# Shaping an antibody Fv against sigma-70 region 4

Our target is region 4 of sigma-70 from Blautia sp. KLE 1732: MVEEERNETLYKAVGSLPEIQRRRFLLYYEHDFNFYQIAAMEHCTASAIQKSVAIAKEKVKAEMRKYLQP

We begin with this antibody Fv: VH: QVQLVQSGAEVKKPGSSVKVSCKASGYTFTTDFMHWVRQAPGQGLEWMGWILPIFGRIQYNEKFKGRVTITADKSTSTAYMELSSLRSEDTAVYYCARRLDGLEYWGQGTTVTVSS VL: DIQMTQSPSSLSASVGDRVTITCKASQNSYFSFAWYQQKPGKAPKSLISSFNILASGVPSRFSGSGSGTDFTLTISSLQPEDFATYFCQQHRNNIYTFGQGTKVEIK

A model of the two together, with the target as the first chain:
């Protein structure tokens, strides 16, 4: 039950990400691509991808605090 | 405009092989996933594998146990799926598809009939 | 490997009906779950992408819900063009799995 609530909350939090950040987050965490590979796929720098994924991670953390705190 | 154009229908005997092509246009072929999905008559969809041509990275459905080979020719923007040791249960429509969980484009399908 | 179970396998419905199709996965994919519509002789098309997001050009009578292992596709008021077969799909660890399909037929 608690795990199911956390999993549902995580799903919603990731779903709330902007499309580009969501795609990069999933390429990194679900598909196991590194930042250089994602950068090549997206025609940008690895530094830009790393920053984008970090911002996405912080947004997910913030959204999870909203759903779990009240 | 994204287009995926597949090779024509094939009739094969058991034990032989088939190689289906999928020519892509309207997007950067090398940096996007290309999937192969089949559908037996009256049946559901069955994922066979994907290739990401920029890295030559491939993932197969283990069900096919080395019978499937997925390749890509970057110079012609064409993906290939070869299925060997054909059986009657391999009779299906074979689709190529760009991504399966986002912006998706499907080829028209290639009917492969395996009969004696 | 992820196993996908759709229910029902078929249903008969009338125009205007509310239709609900469910799909259960053997493992939580977390993020990659989608719904497809297929008409006879045609390739499938995306209906609902991951995170229950309606695909571009799909009418608002279609909606998805659920997360984890249990997902639902709802058609709020069935239209004549909605008689088709519907598939769920998910992936995990780069392995993709489709449900068996649900055929929606005119009553």
């Amino acid at each position: 039950m608690v795990e199911e609530e956390r999993n549902e909350t995580l799903y919603k939090a990731v779903g709330s990400l902007p499309e580009i950040q969501r795609r990069r987050f999933l390429l990194y965490y679900e598909h196991d691509f590194n930042f250089y590979q994602i950068a090549a796929m997206e025609h940008c720098t690895a530094s830009a991808i790393q920053k984008s994924v970090a911002i996405a991670k912080e947004k997910v953390k913030a959204e999870m605090r909203k759903y779990l705190q009240p | 405009q994204v287009q995926l154009v597949q090779s024509g229908a094939e009739v094969k005997k058991p034990g032989s092989s088939v190689k289906v092509s999928c020519k892509a246009s309207g997007y950067t072929f090398t940096t996007d996933f290309m999937h192969w999905v089949r559908q037996a008559p009256g049946q559901g969809l069955e994922w066979m594998g994907w290739i990401l041509p920029i890295f030559g990275r491939i993932q197969y459905n283990e069900k096919f146990k080395g019978r499937v080979t997925i390749t890509a020719d970057k110079s012609t923007s064409t993906a290939y799926m070869e299925l060997s040791s054909l059986r009657s249960e391999d009779t299906a429509v074979y689709y190529c598809a760009r991504r399966l969980d986002g912006l998706e484009y499907w080829g028209q399908g290639t009917t492969v009939t395996v009969s004696s | 490997d992820i196993q996908m179970t759709q229910s029902p396998s078929s249903l008969s419905a009338s125009v205007g009906d509310r239709v609900t199709i469910t799909c259960k996965a053997s493992q939580n994919s977390y993020f990659s779950f989608a719904w497809y519509q297929q008409k006879p002789g045609k390739a499938p098309k995306s209906l609902i992408s991951s995170f229950n997001i309606l695909a571009s050009g799909v009418p608002s009578r279609f909606s998805g819900s659920g997360s984890g292992t249990d997902f639902t596709l709802t058609i709020s008021s069935l239209q004549p063009e909605d008689f088709a077969t519907y598939f769920c799909q998910q992936h995990r660890n780069n392995i993709y799995t489709f449900g068996q399909g649900t055929k929606v037929e005119i009553k």

Now the site, which is largely helical. The light chain covers a stretch that includes target L10, Y11, V14 and L26, and reaches target E30 and H31. The heavy chain sits over a neighboring patch formed by target F33, Q37, A40 and M41. Residues are numbered sequentially along each chain, not by an antibody convention.

Nothing here has been tested at the bench: the structures and the effects on binding all come from computation. Each variant is built on the current lead and compared with it, and our first lead is the starting design.

## 1. Heavy T28->D + heavy L100->F

Heavy T28 is in CDR-H1 and heavy L100 in CDR-H3. Neither is in steady contact with the target.

Predicted affinity falls sharply, and we keep the starting design. The model cannot place this variant with confidence, so there are no new contacts to explain the drop. Notice that residues outside the contact surface are not necessarily free to change.

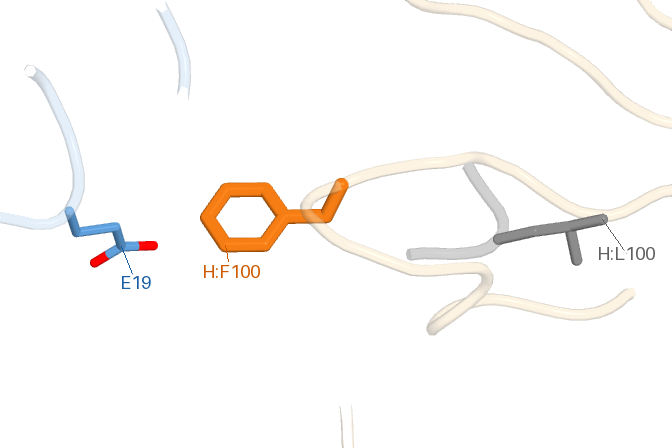
Heavy L100->F near target E19, with the variant laid onto the earlier pose; in the close-ups, old side chains are gray, new ones orange and target residues blue. The close-ups each come from a single predicted structure, whose polar contacts are dashed; a bond that most other predictions lack is treated as absent in the text.

## 2. Heavy F55->H + light Y30->N

Heavy F55, in CDR-H2, rests against target F33, Q37, A40 and M41. Light Y30, in CDR-L1, lies on target N7 and L10.

The modelled interface deteriorates badly, and the variant is dropped. Again there is no reliable pose. Both changes put a smaller, more polar group against partly hydrophobic surface, which is a plausible cause, but we cannot divide the blame.

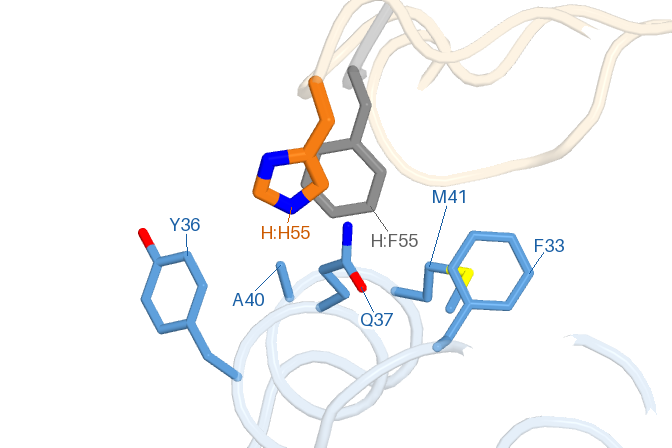
Heavy F55->H with target F33, Y36, Q37, A40 and M41.

## 3. Heavy F55->W + light S32->R

This time both side chains grow. Heavy F55 occupies the patch around target M41, while light S32, in CDR-L1, only grazes target E30.

This variant is predicted to bind far more weakly, so the lead stands. Arginine beside a glutamate sounds attractive, but no trustworthy arrangement emerges in which to look for a salt bridge. Either side chain may simply be too large.

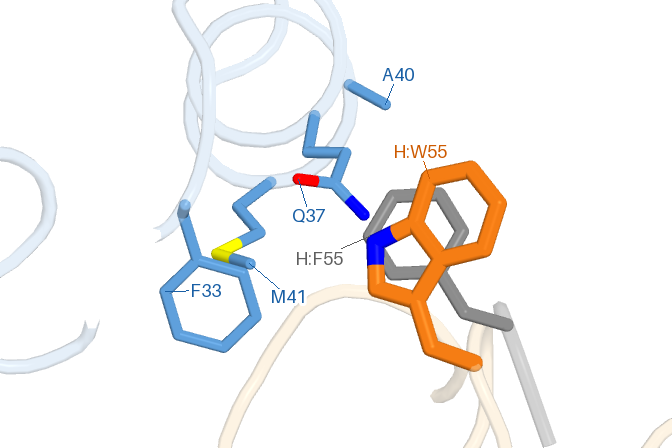
Heavy F55->W beside target F33, Q37, A40 and M41.

## 4. Heavy R57->K + heavy L100->F + light N94->L

Heavy R57, in CDR-H2, hydrogen-bonds to the backbone of target H31 and leans on target F33. Heavy L100 has no steady partner. Light N94, in CDR-L3, touches target H31 and hydrogen-bonds to it.

Predicted affinity is essentially unchanged, and the lead stays. Heavy F100 now meets target R23, L27 and H31, and light L94 covers target H31 and F33. But both original hydrogen bonds to target H31 are gone, and heavy K57 hardly reaches target F33. Gains and losses may cancel. We also learn that heavy L100->F is tolerable in this company, which casts suspicion on heavy T28->D in variant 1.

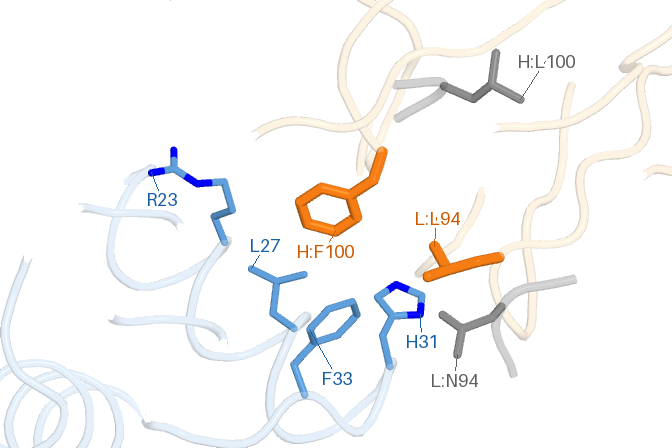
Light N94->L + heavy L100->F among target R23, L27, H31 and F33.

## 5. Light S32->A + light N52->F

Both original residues are marginal contacts: light S32 brushes target E30, and light N52, in CDR-L2, brushes target Y11.

The pair is expected to hurt, and we leave it behind. Light F52 does settle against target Y11, while light A32 makes only a glancing contact with that same tyrosine. Losing the serine hydroxyl near target E30 could matter, but the contacts give no clear explanation.

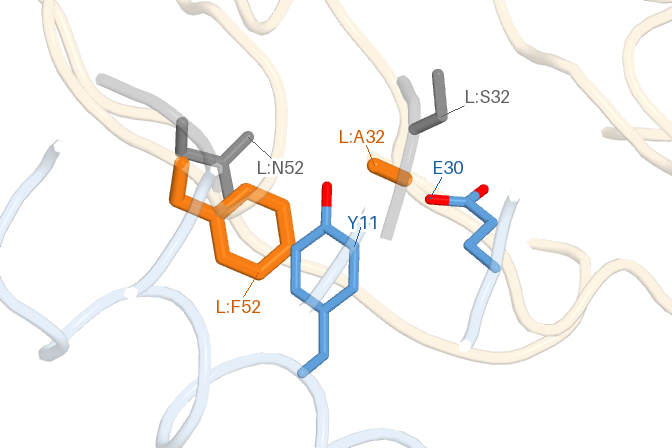
Light N52->F + light S32->A with target Y11 and E30.

## 6. Light N28->V + light F51->T

Light N28, in CDR-L1, just reaches target N7. Light F51, in CDR-L2, spreads across target Y11, V14, G15, R22 and L26, and its backbone hydrogen-bonds to target Y11.

Predicted affinity falls, so neither change is kept. Both new residues lack steady contacts. Light F31 gains target Y11 but loses target L10, and framework residue light S67 parts from target Y11. The likeliest reading is that threonine is too short to reach the surface the ring covered.

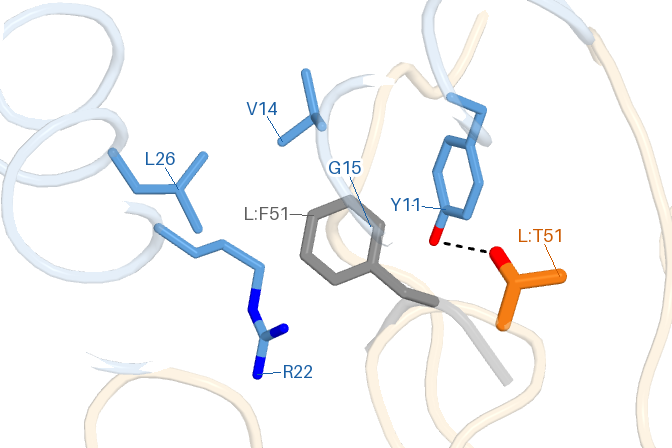
Light F51->T facing target Y11, V14, G15, R22 and L26.

## 7. Light S29->I + light N94->L

Light S29, in CDR-L1, skims target E30. Light N94 makes its hydrogen bond to target H31.

The modelled interface improves, and this variant becomes the current lead. Light I29 still only skims target E30, but light L94 lies against the rings of target H31 and F33. Heavy L100 and D101 also engage target H31, with the aspartate supplying a hydrogen bond. So the histidine keeps a polar partner and gains hydrophobic cover, which may outweigh contacts lost by heavy F55 and light F51. We cannot credit the leucine alone, since it also appeared in the neutral variant 4.

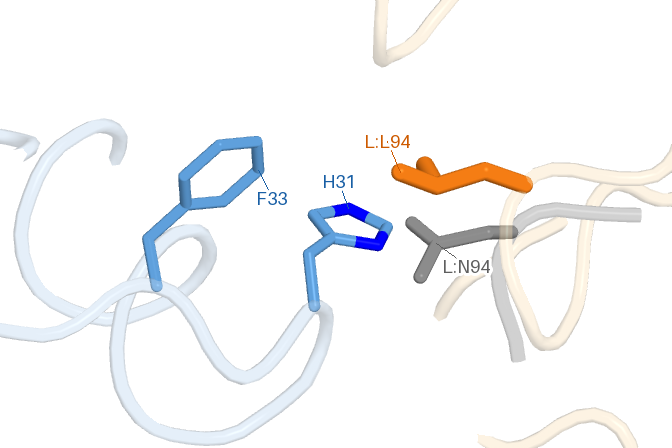
Light N94->L next to target H31 and F33.

## 8. Heavy F33->I + light R92->Y

Heavy F33, in CDR-H1, sits against the target's own F33. In the current lead, light R92 of CDR-L3 forms a salt bridge with target E30.

Here predicted affinity drops steeply, and the lead is unchanged. The model finds no convincing placement. An aromatic contact and a charge pair are removed together, and either loss could be responsible.

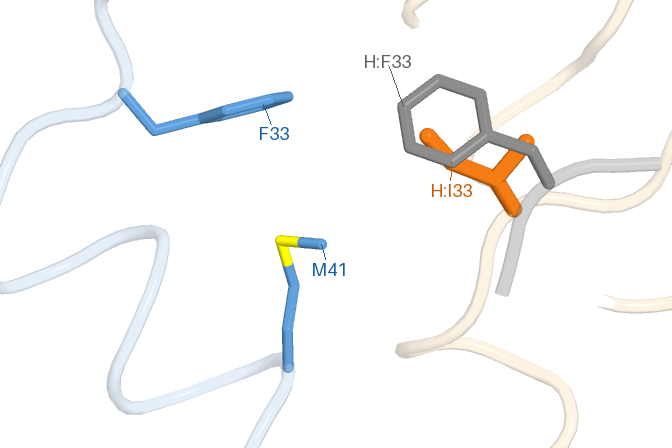
Heavy F33->I with target F33 and M41.

## 9. Heavy F55->H + heavy R57->I + light R92->K

Heavy F55 now touches target Q37, A40 and M41, heavy R57 touches target F33, and light R92 pairs with target E30.

The combination is expected to hurt greatly, and we discard it. Its pose is too uncertain to interpret, even though lysine preserves the charge at light 92. Histidine at heavy 55 has now accompanied two large setbacks, suggesting that a polar ring suits this patch poorly.

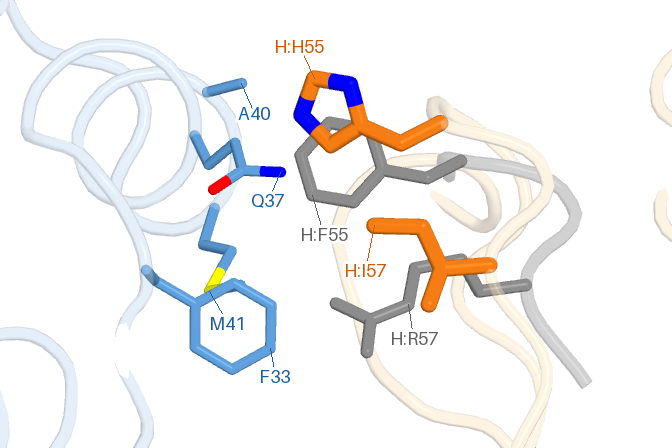
Heavy F55->H + heavy R57->I around target F33, Q37, A40 and M41.

## 10. Heavy R57->K + heavy E104->D + light F31->Y

These are all conservative changes. Heavy R57 leans on target F33, and heavy E104, in CDR-H3, has no steady contact. Light F31, in CDR-L1, nestles among target L10, Y11, V14, L26 and E30, with a backbone hydrogen bond to that glutamate.

The variant is predicted to bind much more weakly and is set aside. Light Y31 retains target Y11, V14 and L26 but loses L10 and E30. Heavy D101 lets go of target H31, heavy K57 scarcely meets target F33, and heavy D104 stays out of contact. The added hydroxyl may fit poorly in a hydrophobic space and displace the loop, though this variant does not isolate it.

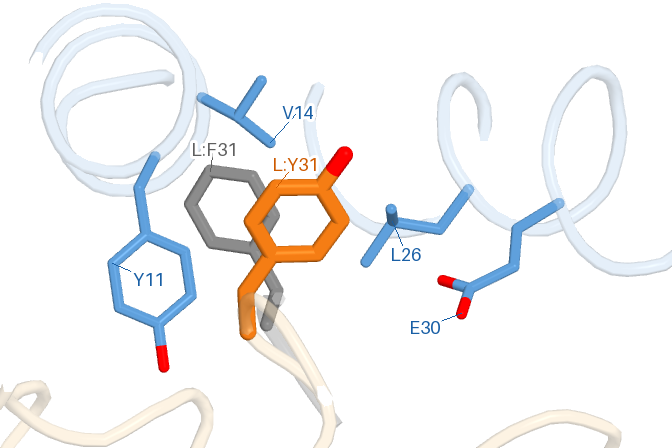
Light F31->Y with target Y11, V14, L26 and E30, the old binder laid onto the new pose.

## 11. Light F31->Y + light N52->S + light R92->K

Light F31 fills the space by target V14 and L26, light N52 has no steady partner in this lead, and light R92 bridges to target E30.

The modelled interface deteriorates severely, so we stay with the current lead. The binder shifts, with light Y31 moving toward target G15 and R22 and away from E30. Light K92 forms no salt bridge, light S52 makes no steady contact, and heavy L100 and D101 both leave target H31. Tyrosine is the change shared with variant 10, which strengthens the case against it.

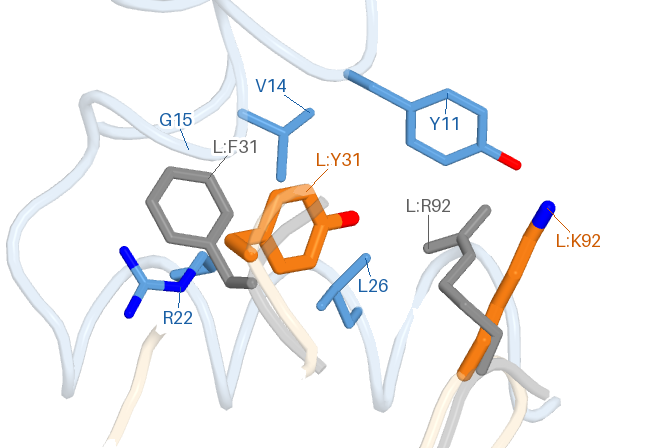
Light F31->Y + light R92->K with target Y11, V14, G15, R22 and L26, the old binder laid onto the new pose.

## 12. Heavy T31->S + light N28->R

We move to opposite edges of the interface. Heavy T31, in CDR-H1, touches target M41, while light N28 has no steady contact in this lead.

Predicted affinity rises, and we carry both changes forward. Heavy S31 stays against target M41 and hydrogen-bonds to its backbone and to target H43. Light R28 reaches out to form a salt bridge with target E3. Dropping a methyl may let the hydroxyl approach more closely, while arginine brings length and complementary charge. Either could help. The gain comes despite heavy R57 leaving target F33 and light R92 losing its salt bridge, so that bridge is apparently dispensable.

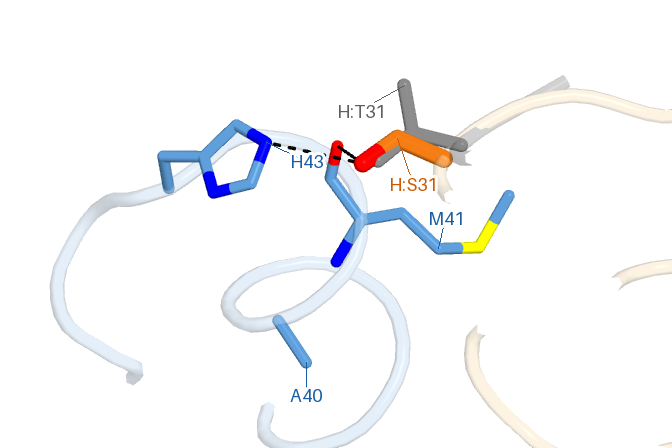
Heavy T31->S near target A40, M41 and H43.

## 13. Heavy F55->M + light Y30->F + light F51->R

Heavy F55 lies on target Q37, A40 and M41. By now, light Y30 makes a backbone hydrogen bond to target Y11, and the broad footprint of light F51 has narrowed to that same tyrosine.

This variant is predicted to bind more tightly and takes over as the current lead. Heavy M55 contacts target F33, Q37 and M41. Light F30 keeps the backbone bond and rests on target N7, L10 and Y11. Light R51 lies along target Y11 and forms a salt bridge with target E8, although heavy S31 loses its bond to the target M41 backbone.

Methionine plausibly offers a flexible hydrophobic fit that histidine and tryptophan do not, and arginine has the reach that threonine lacked. The three changes share the credit.

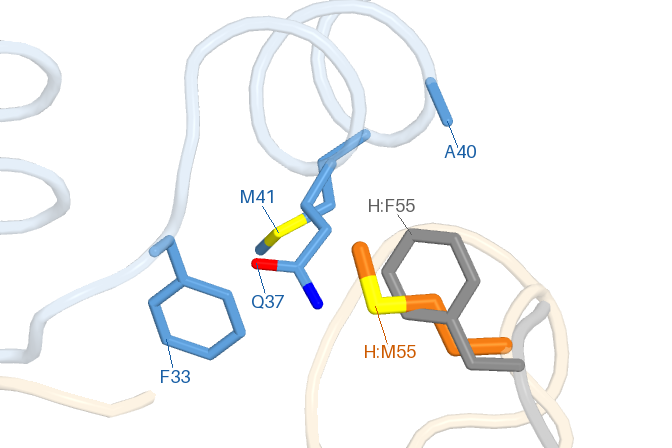
Heavy F55->M against target F33, Q37, A40 and M41.

## 14. Light F31->Y + light S32->G + light R51->W

Light F31 contacts target Y11, V14, L26 and E30. Light S32 now hydrogen-bonds to target E30 through both backbone and side chain. Light R51 touches target Y11 and pairs with target E8.

Predicted affinity falls a long way, and the lead holds. Light Y31 finds hydrogen bonds to the backbone of target Y11 and G15, and light W51 covers target E8, Y11 and K12. But the salt bridge is gone, light G32 hardly meets target E30, and heavy D101 again releases target H31. The new contacts seem unable to make up for those polar anchors.

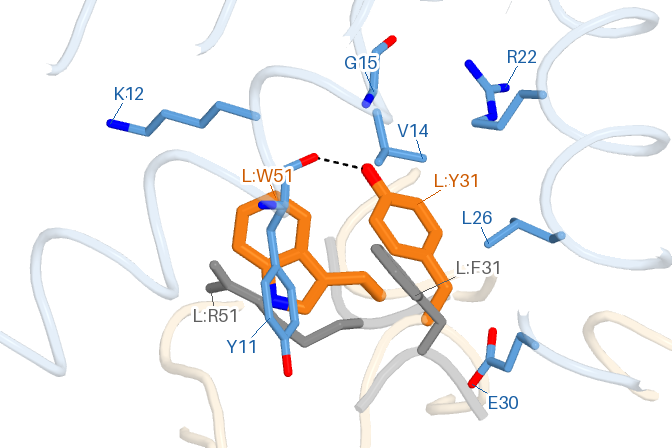
Light F31->Y + light R51->W with target Y11, K12, V14, G15, R22, L26 and E30.

## 15. Heavy M55->S + light N52->I

Heavy M55 spans target F33, Q37 and M41. Light N52 lightly brushes target Y11 and K12.

These changes are expected to hurt substantially, and neither is adopted. Heavy S55 hydrogen-bonds to the backbone of target M41 but loses target F33 and Q37, while light I52 presses against target Y11 and K12. The whole binder shifts: heavy F33 leaves target F33, and heavy D32 ends up near the like-charged target E19. Serine is probably too small and polar to hold this patch.

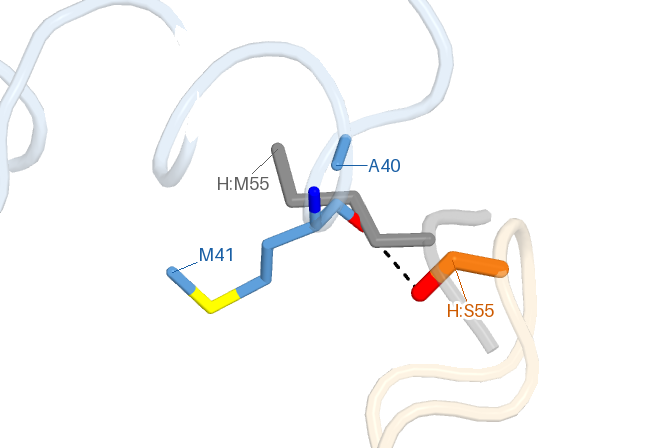
Heavy M55->S with target A40 and M41, the old binder laid onto the new pose.

## What this target wants

The best design overall is variant 13: VH: QVQLVQSGAEVKKPGSSVKVSCKASGYTFTSDFMHWVRQAPGQGLEWMGWILPIMGRIQYNEKFKGRVTITADKSTSTAYMELSSLRSEDTAVYYCARRLDGLEYWGQGTTVTVSS VL: DIQMTQSPSSLSASVGDRVTITCKASQRIFFSFAWYQQKPGKAPKSLISSRNILASGVPSRFSGSGSGTDFTLTISSLQPEDFATYFCQQHRNLIYTFGQGTKVEIK

It carries heavy T31->S + heavy F55->M + light N28->R + light S29->I + light Y30->F + light F51->R + light N94->L. The model places it confidently and predicts much tighter binding than for the starting design.

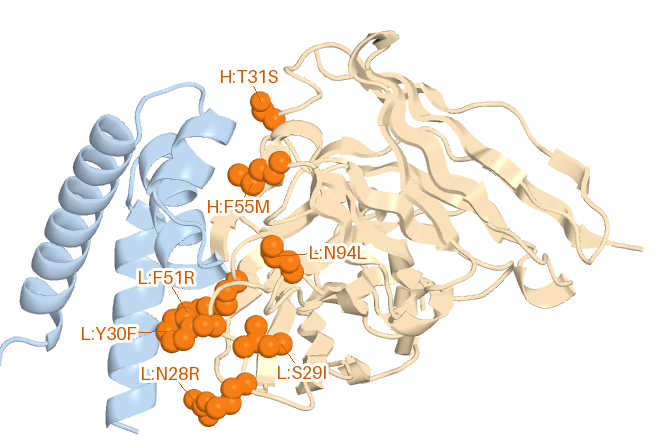
The final complex, with the target pale blue, the binder pale orange and side chains that differ from the start shown as orange spheres.

Because changes always came in groups, these lessons are inferences. The predictions favor hydrophobic cover on two patches. Phenylalanines at light 30 and 31 serve target L10, Y11, V14 and L26. Heavy F33 and a flexible methionine at heavy 55 serve target F33 and M41. Between them, target H31 takes leucines at light 94 and heavy 100, with a hydrogen bond from heavy D101.

Around those patches, the predictions favor well-placed polar groups: arginines at light 28 and 51 for target E3 and E8, and serines at light 32 and heavy 31 for target E30 and H43.

They argue against tyrosine at light 31, against histidine, tryptophan or serine at heavy 55, and against threonine or tryptophan at light 51. Every variant that replaced light S32, N52 or R92 also fared worse. Above all, the predictions discourage gaining a local contact at the price of the hold on target E30 and H31.